The starting design was a nanobody (VHH) modelled with all three binding loops against a bacterial HicA family toxin from a type II toxin-antitoxin system.

Target sequence: MVSLFLKFTDYPCRDVKRALSALGFRFIAQKGSHEQWEKIENGIKRKVTVDCHGGVVKAKDVRSIIAQAGVSKSDFLKVIGKN

Starting nanobody: QVQLVESGGGSVQAGGSLRLSCAASGVTSSIFRMGWFRQAPGKQREFVAAINVILGKPYYADSVKGRFTITRDNAKNTMYLQMDSLKPEDTAVYYCNARAFDSGDLPRDYWGQGTQVTVSS

The predicted pose of the binder on its target:
């Protein structure tokens, strides 16, 4: 069973942060397990929060990260798959 | 361990064009972004243009949009900057930059030696 029915997977925090770096984001600050990442492009500032509890970013949080980063799921998957 | 070699700098009159090249060698498979920065005398180094190697997406500083075009030849690991409608304020040393994931978890920046671009009025 199963990966056929999963829409999103958990990812190691390392992989998510490497993907954000490859998308042009930089680490700005940390409060506990929450890291703040930012990118400014064409005068638009985008902020992404990464919750890295236990070395893993949960699938639901990955969806939120993609939305906050302003990229398509397809582009995100290409970038994180290049690790 | 990425090495970058720039070429194509020189002198032109305002309104002219130049094309810069940057060849990457070494552990190039881990490069995820390549770009150009420039530094004029007495100023801080500033971003000019970059291309996301994975997505093929170019990014430009506002000061060069519409005049400069960045492209990349994936097979040769070579990046180009076509500079058209050059202005005296484009005068600077232009540096090739690459960001890569080498043996560490954090990305590293690699820099070329720089190539002088001089635009005369």

Residues are numbered sequentially along each chain, not by an antibody scheme. Every structure and outcome described here was computed, and none was measured.

In the nanobody's CDR1, Phe32 rested on target Ala22. In CDR2, Asn52 hydrogen-bonded to the backbone of that alanine, while Ile54 and Leu55 lay along the target from Asp75 to Lys82. In CDR3, Phe101 met target Arg18 and Ser21, the Gly104 backbone hydrogen-bonded to target Arg18, and Asp105 formed a salt bridge with target Arg14. This design was the first reference, meaning the best design so far, from which each trial was made and against which it was judged.

Trial 1 changed phenylalanine 32 to tyrosine and aspartate 105 to glycine, altering the partners of target Ala22 and Arg14. Predicted affinity decreased, and the reference stood. The variant could not be placed reliably on the target, so the cause was uncertain, although glycine could not have kept the salt bridge.

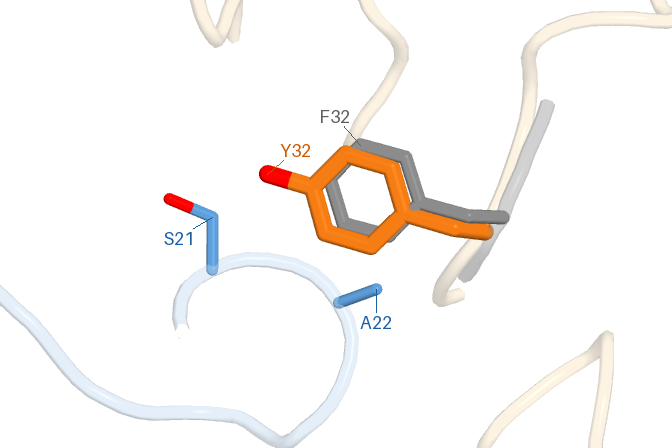
Phenylalanine 32 to tyrosine beside target Ser21 and Ala22, with the old side chain gray, the new one orange and target residues blue. Here and below, any dashes link polar atoms that lie close in one sampled model; the description keeps to bonds found in a majority of the models.

Trial 2 changed phenylalanine 32 to histidine and leucine 106 to tyrosine. The phenylalanine had touched target Ala22, whereas the leucine had no lasting contact. The variant came out ahead in the prediction and became the reference. His32 kept the contact with target Ala22 and hydrogen-bonded to target Ser21. Tyr106 lay against target Lys17, Phe27, Glu35 and Trp37, hydrogen-bonding to the glutamate. The pose shifted, bringing binder Arg33 onto target Ala22 and Gly24 while some starting contacts lapsed. Both new rings combined packing with a polar group, which plausibly suited this mixed surface.

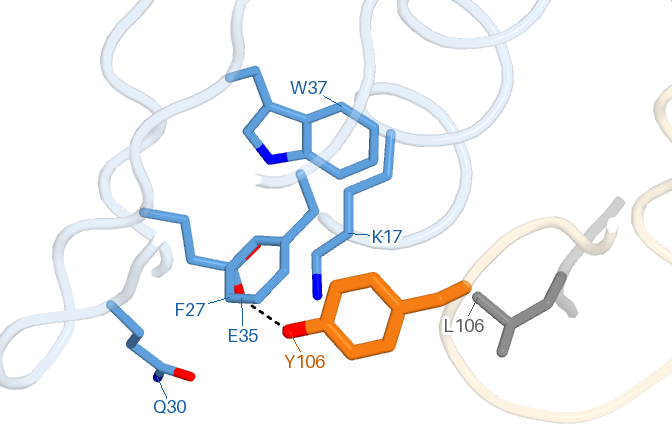
Leucine 106 to tyrosine among target Lys17, Phe27, Gln30, Glu35 and Trp37.

Trial 3 combined leucine 55 to isoleucine with glycine 104 to leucine. Leu55 had lain against target Asp75, Lys78 and Val79, and the Gly104 backbone had bonded to target Arg14. Predicted affinity decreased sharply, and no dependable pose emerged. Branching nearer the backbone at 55 or added bulk at 104 may have spoiled the fit.

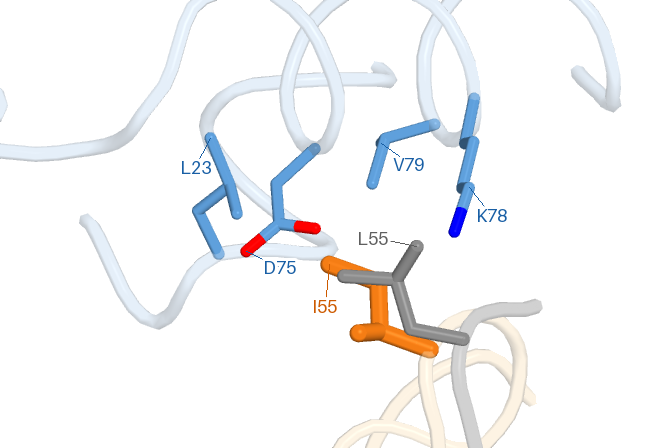
Leucine 55 to isoleucine beside target Leu23, Asp75, Lys78 and Val79.

Trial 4 changed only glycine 104 to serine, at the backbone hydrogen bond to target Arg14. The mutation was expected to hurt. Ser104 lost that bond and merely grazed target Arg18. Binder Asp105 gained a salt bridge to target Lys17, but binder Arg33 left target Ala22. Glycine probably permitted a loop shape less accessible to residues with a side chain.

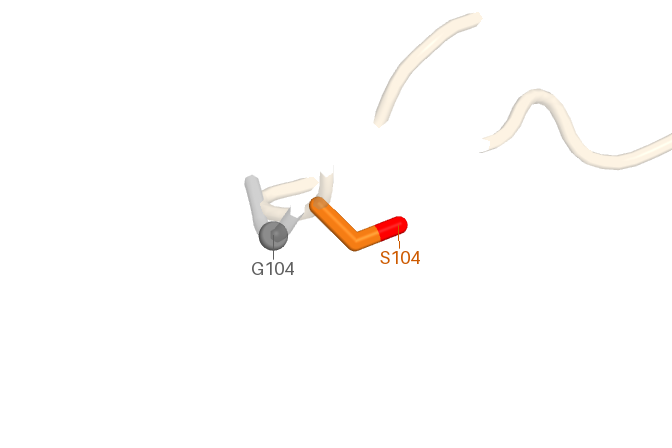
Glycine 104 to serine, with no target residue near enough to be drawn.

In trial 5, leucine 55 to lysine accompanied phenylalanine 101 to glycine. The leucine had sat on the target helix bearing Val79, and the ring against target Arg14 and Arg18. This variant came out far behind in the prediction, with no trustworthy pose. A positive charge near target Lys78 and the removal of an entire ring were both plausible causes.

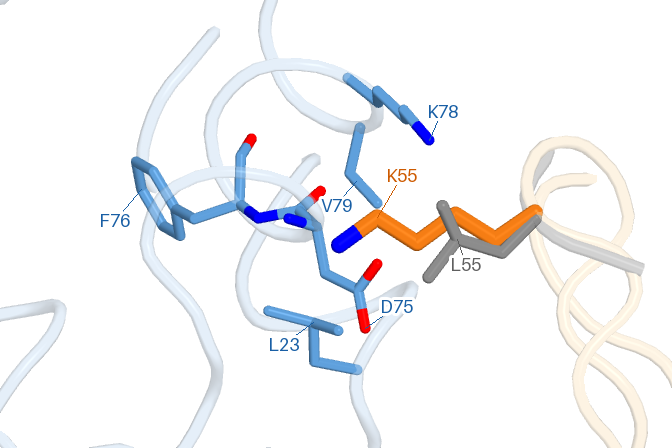
Leucine 55 to lysine, laid onto the earlier design's pose, with target Leu23, Asp75, Phe76, Lys78 and Val79.

Trial 6 changed histidine 32 to tyrosine and aspartate 109 to glutamate. The histidine had hydrogen-bonded to target Ser21, and the aspartate had formed a salt bridge with target Arg26. Predicted affinity decreased, and the model left the placement unresolved. Both replacements were longer, so either may have upset the spacing of a polar contact.

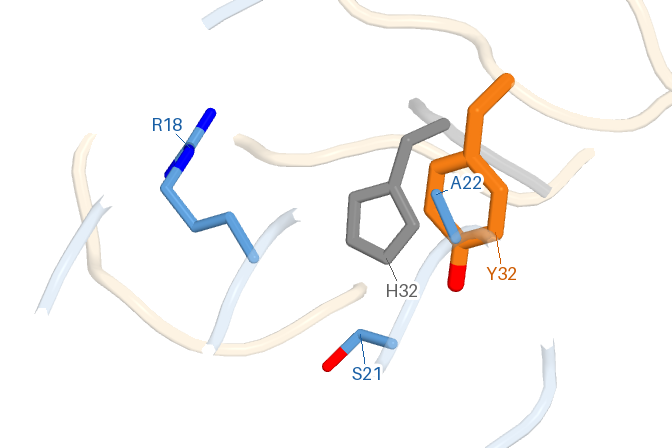
Histidine 32 to tyrosine beside target Arg18, Ser21 and Ala22.

Trial 7 changed tyrosine 59 to isoleucine, replacing a ring that had only brushed target Leu23 and Glu41. Predicted affinity was essentially unchanged, and the reference was kept. Ile59 rested against target Glu41, suggesting that this peripheral position had no particular need for a ring.

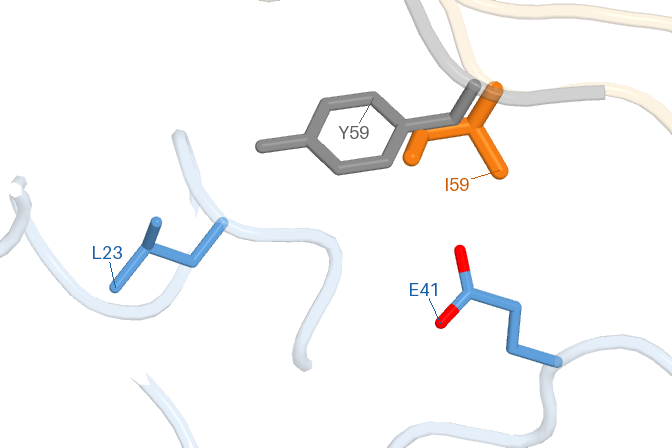
Tyrosine 59 to isoleucine near target Leu23 and Glu41.

Trial 8 changed arginine 99 to glycine, serine 103 to glycine and tyrosine 106 to lysine. Arg99 had bonded to the backbone of target Ser21 and Phe25 while lying against target Arg26. Ser103 had skimmed target Arg14, and Tyr106 had covered the patch around target Trp37. The combination was expected to hurt greatly and yielded no credible pose. Losing the arginine's bonds or the tyrosine's ring probably mattered more than losing the serine.

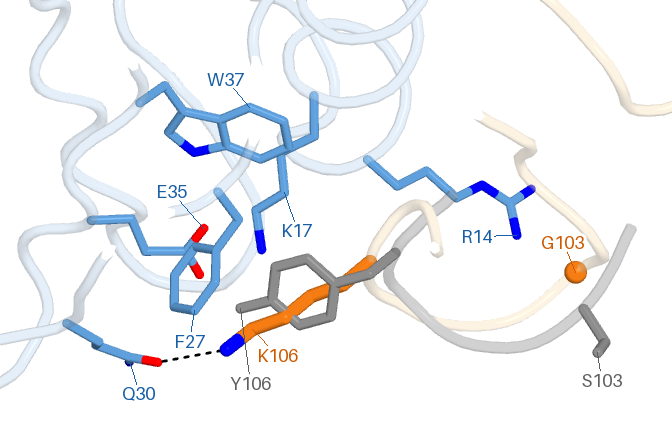
Tyrosine 106 to lysine and serine 103 to glycine, with target Arg14, Lys17, Phe27, Glu35 and Trp37.

Trial 9 paired histidine 32 to phenylalanine with aspartate 109 to asparagine, at the polar links to target Ser21 and Arg26. The pair came out behind in the prediction. Phe32 touched only target Ala22, and Asn109 had no stable partner. The pose moved, recovering some starting contacts but drawing binder Arg33 away. Neither replacement could reproduce the original hydrogen bond or salt bridge, which likely explained the loss.

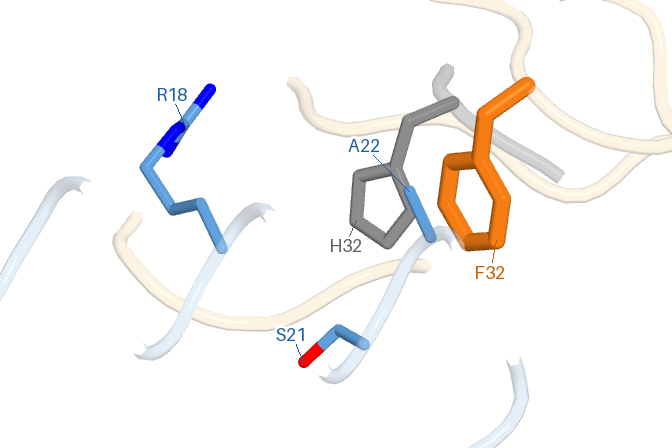
Histidine 32 to phenylalanine beside target Arg18, Ser21 and Ala22.

Trial 10 changed isoleucine 54 to phenylalanine, tyrosine 59 to asparagine and phenylalanine 101 to tryptophan. Ile54 had touched target Val79 and Lys82, Tyr59 had grazed target Leu23 and Glu41, and Phe101 had met target Arg14 and Arg18. Predicted affinity increased, and all three mutations entered the reference. Phe54 additionally reached target Ala22 and made a backbone hydrogen bond to target Lys82. Asn59 hydrogen-bonded to target Glu41, and Trp101 extended to target Lys17. Broad rings can lie along the hydrocarbon stems of lysine and arginine, a possible source of the gain, although no mutation was tested alone.

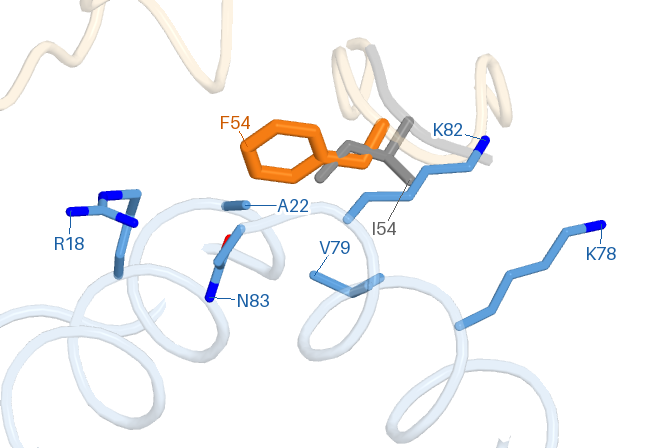
Isoleucine 54 to phenylalanine among target Arg18, Ala22, Lys78, Val79, Lys82 and Asn83.

Trial 11 changed histidine 32 to phenylalanine, phenylalanine 54 to tyrosine and tyrosine 106 to serine. His32 had bonded to target Ser21, Phe54 had spanned target Ala22, Val79 and Lys82, and Tyr106 had engaged target Phe27, Glu35 and Trp37. A large decrease in predicted affinity followed. Phe32 stayed in contact without the hydrogen bond, Tyr54 lost target Val79, and Ser106 made no persistent contact. Serine was probably too short to cover the aromatic patch, though the other mutations may have contributed.

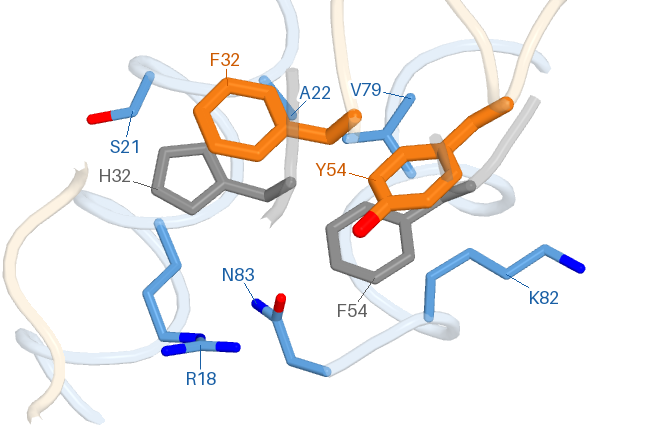
Phenylalanine 54 to tyrosine and histidine 32 to phenylalanine, with target Ser21, Ala22, Val79 and Lys82.

Trial 12 changed asparagine 52 to leucine, replacing a residue hydrogen-bonded to the backbone of target Ala22. This single mutation was expected to help and was carried forward. Leu52 settled against target Leu23. Binder Trp101 gained target Ser21 and Trp37, while binder Arg33 released target Ala22 and Gly24. Nonpolar contact and the accompanying adjustments apparently outweighed the lost hydrogen bonds.

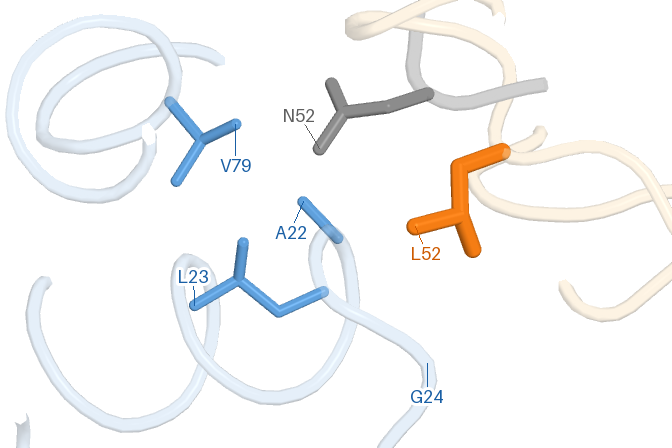
Asparagine 52 to leucine beside target Ala22, Leu23, Gly24 and Val79.

Trial 13 changed arginine 33 to leucine and arginine 99 to lysine. Arg33 by then had no regular partner, and Arg99 lay against the like-charged target Arg26. The variant came out far behind in the prediction. Leu33 scarcely reached target Ser21 and Gly24, and Lys99 made no lasting contact. These modest changes did not explain so large a loss.

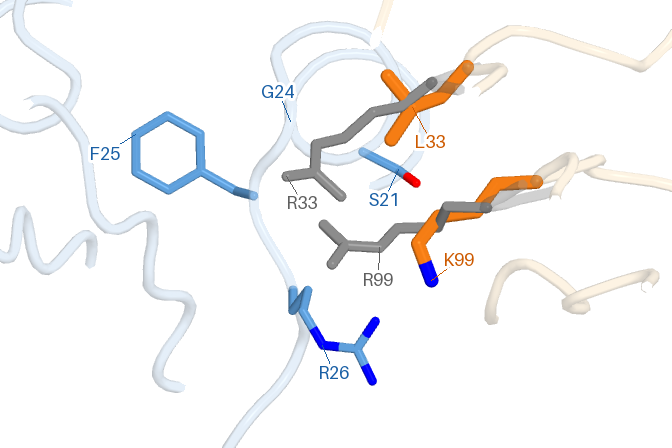
Arginine 99 to lysine and arginine 33 to leucine, with target Ser21, Gly24, Phe25 and Arg26.

Trial 14 combined tryptophan 101 to phenylalanine with tyrosine 106 to leucine. Trp101 had touched target Lys17, Arg18, Ser21 and Trp37, and Tyr106 had engaged target Phe27, Glu35 and Trp37. Predicted affinity decreased steeply. Phe101 retained only target Arg18 and Ser21, while Leu106 kept the aromatic neighbours but lost the bond to target Glu35. Hydrophobic character alone seemed insufficient for this pair, with ring size or hydrogen bonding also mattering.

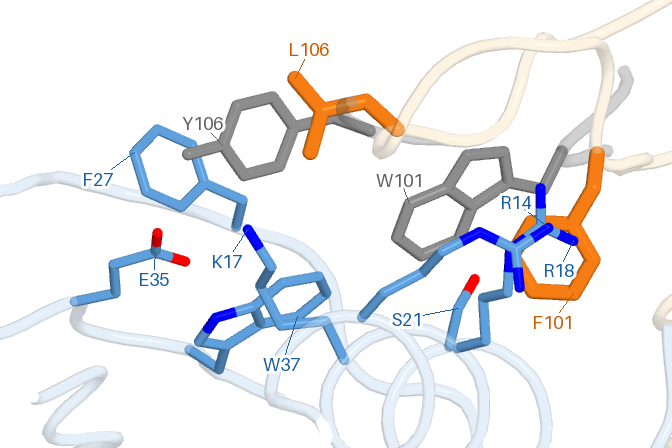
Tryptophan 101 to phenylalanine and tyrosine 106 to leucine, with target Lys17, Arg18, Ser21, Phe27, Glu35 and Trp37.

Trial 15 changed phenylalanine 54 to tyrosine and arginine 99 to tyrosine. The former had rested on target Ala22 and Lys82, the latter on target Arg26. The design came out ahead in the prediction and became the reference. Tyr54 added contact with target Val79. Tyr99 fitted against target Ser21, Phe25 and Arg26 and hydrogen-bonded to the backbone of that phenylalanine. A neutral ring plausibly eased repulsion while improving packing, although binder Arg33 now approached target Arg26 and the two mutations' shares remained unknown.

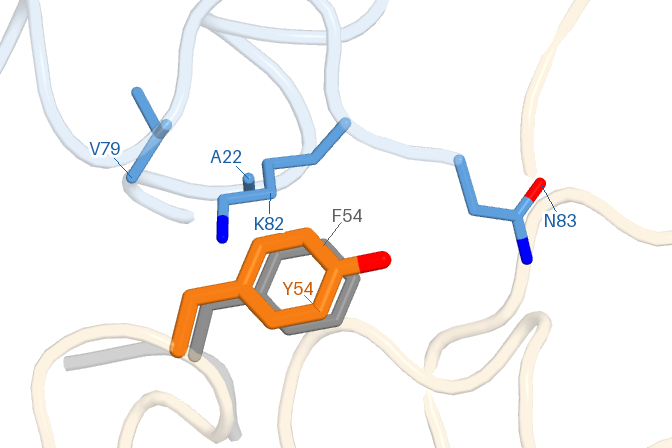
Phenylalanine 54 to tyrosine beside target Ala22, Val79, Lys82 and Asn83.

Trial 16 changed tyrosine 99 to phenylalanine, glycine 104 to proline and aspartate 105 to serine. Only the tyrosine had been in steady contact, with target Ser21, Phe25 and Arg26. Together the mutations were expected to hurt. Phe99 kept just target Arg26, while Pro104 and Ser105 remained unengaged. The missing hydroxyl offered one explanation, and proline's restriction of the loop another.

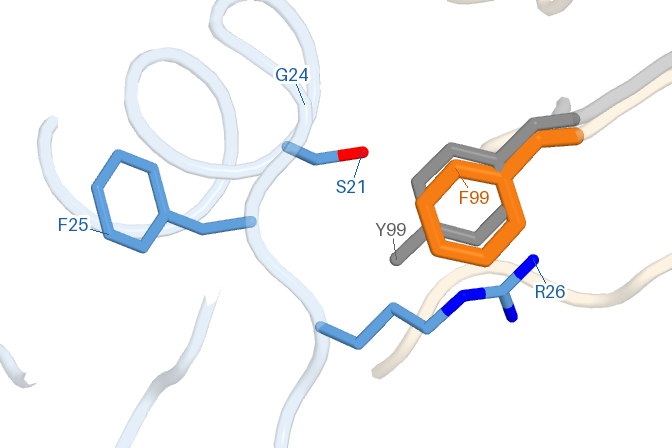
Tyrosine 99 to phenylalanine beside target Ser21, Gly24, Phe25 and Arg26.

Trial 17 paired serine 30 to leucine with aspartate 109 to glutamate. The serine had lightly touched target Asn83, and the aspartate had been salt-bridged to target Arg26. Predicted affinity decreased. Leu30 found no partner and Glu109 kept the bridge, but binder His32 and Tyr99 lost their bonds to the backbone of target Asn83 and Phe25, respectively. Either larger side chain may have disturbed the surrounding fit.

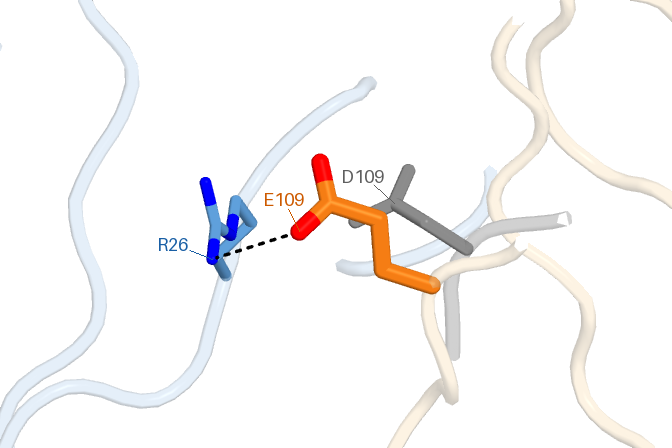
Aspartate 109 to glutamate beside target Arg26.

Trial 18 changed tyrosine 54 to tryptophan, aspartate 105 to glutamate and aspartate 109 to serine. Tyr54 had covered target Ala22, Val79 and Lys82, Asp105 had been unengaged, and Asp109 had paired with target Arg26. The prediction put this variant far behind. Trp54 kept the same neighbours, but Glu105 approached target Glu35 and Ser109 lost the salt bridge. Poorer charge pairing was a likely contributor.

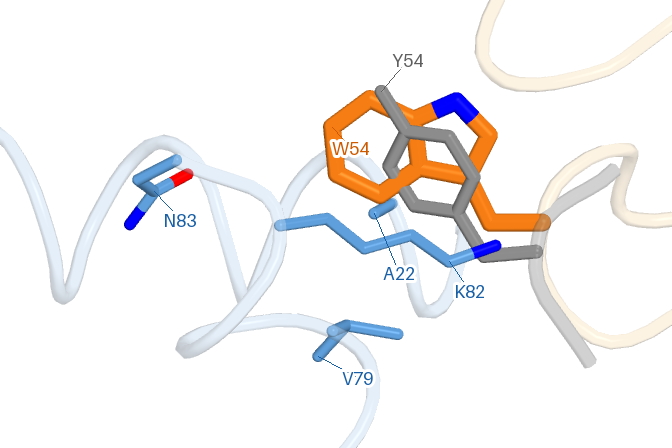
Tyrosine 54 to tryptophan beside target Ala22, Val79, Lys82 and Asn83.

Trial 19 changed serine 30 to arginine and proline 107 to leucine. The serine had grazed target Asn83, and the proline had nestled against target Ser21 and Trp37. These mutations were expected to hurt substantially. Arg30 made no stable contact, and Leu107 kept the proline's neighbours. However, binder Tyr54 lost target Val79, and binder Tyr99 lost its bond to target Phe25. Proline may have held CDR3 in shape, though an effect of the arginine could not be excluded.

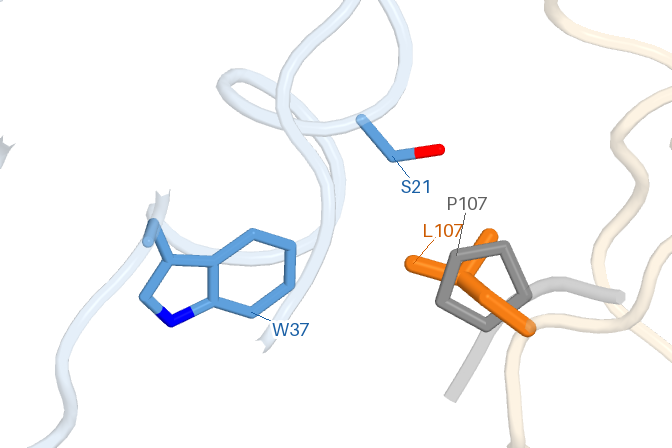
Proline 107 to leucine beside target Ser21 and Trp37.

The best design was the reference established in trial 15, which came out far ahead of the start in the prediction and had a confidently modelled interface. It differed from the start by His32, Leu52, Tyr54, Asn59, Tyr99, Trp101 and Tyr106.

Final nanobody: QVQLVESGGGSVQAGGSLRLSCAASGVTSSIHRMGWFRQAPGKQREFVAAILVYLGKPNYADSVKGRFTITRDNAKNTMYLQMDSLKPEDTAVYYCNAYAWDSGDYPRDYWGQGTQVTVSS

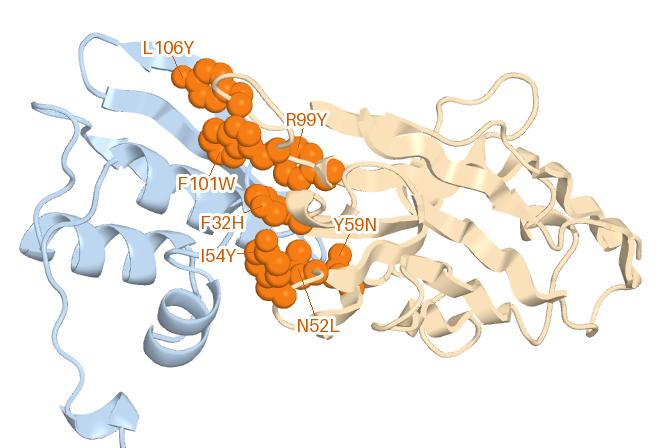
The whole final complex, with the target pale blue, the binder pale orange and the side chains that differ from the start as orange spheres.

Against this target, the predictions favored rings that both covered surface and offered a polar group. On the binder, these were histidine at 32 for target Ser21 and Ala22, tyrosine at 99 for the backbone of target Phe25, tryptophan at 101 along target Lys17 and Arg18, and tyrosine at 106 for target Phe27, Glu35 and Trp37. In CDR2 they favored leucines at 52 and 55 and an aromatic residue at 54, covering target Leu23 and the region around target Val79. Binder Asp109 supplied the countercharge to target Arg26, while binder position 59 appeared tolerant.

The predictions disfavored variants with phenylalanine or tyrosine in place of binder His32, smaller residues at 101 or 106, bulky residues at 30, or replacements for Leu55 or Asp109. They also favored keeping binder Gly104 and Pro107, probably for loop shape. Most of these preferences came from combined mutations, so the most direct predicted support was for leucine over asparagine at 52 and glycine over serine at 104.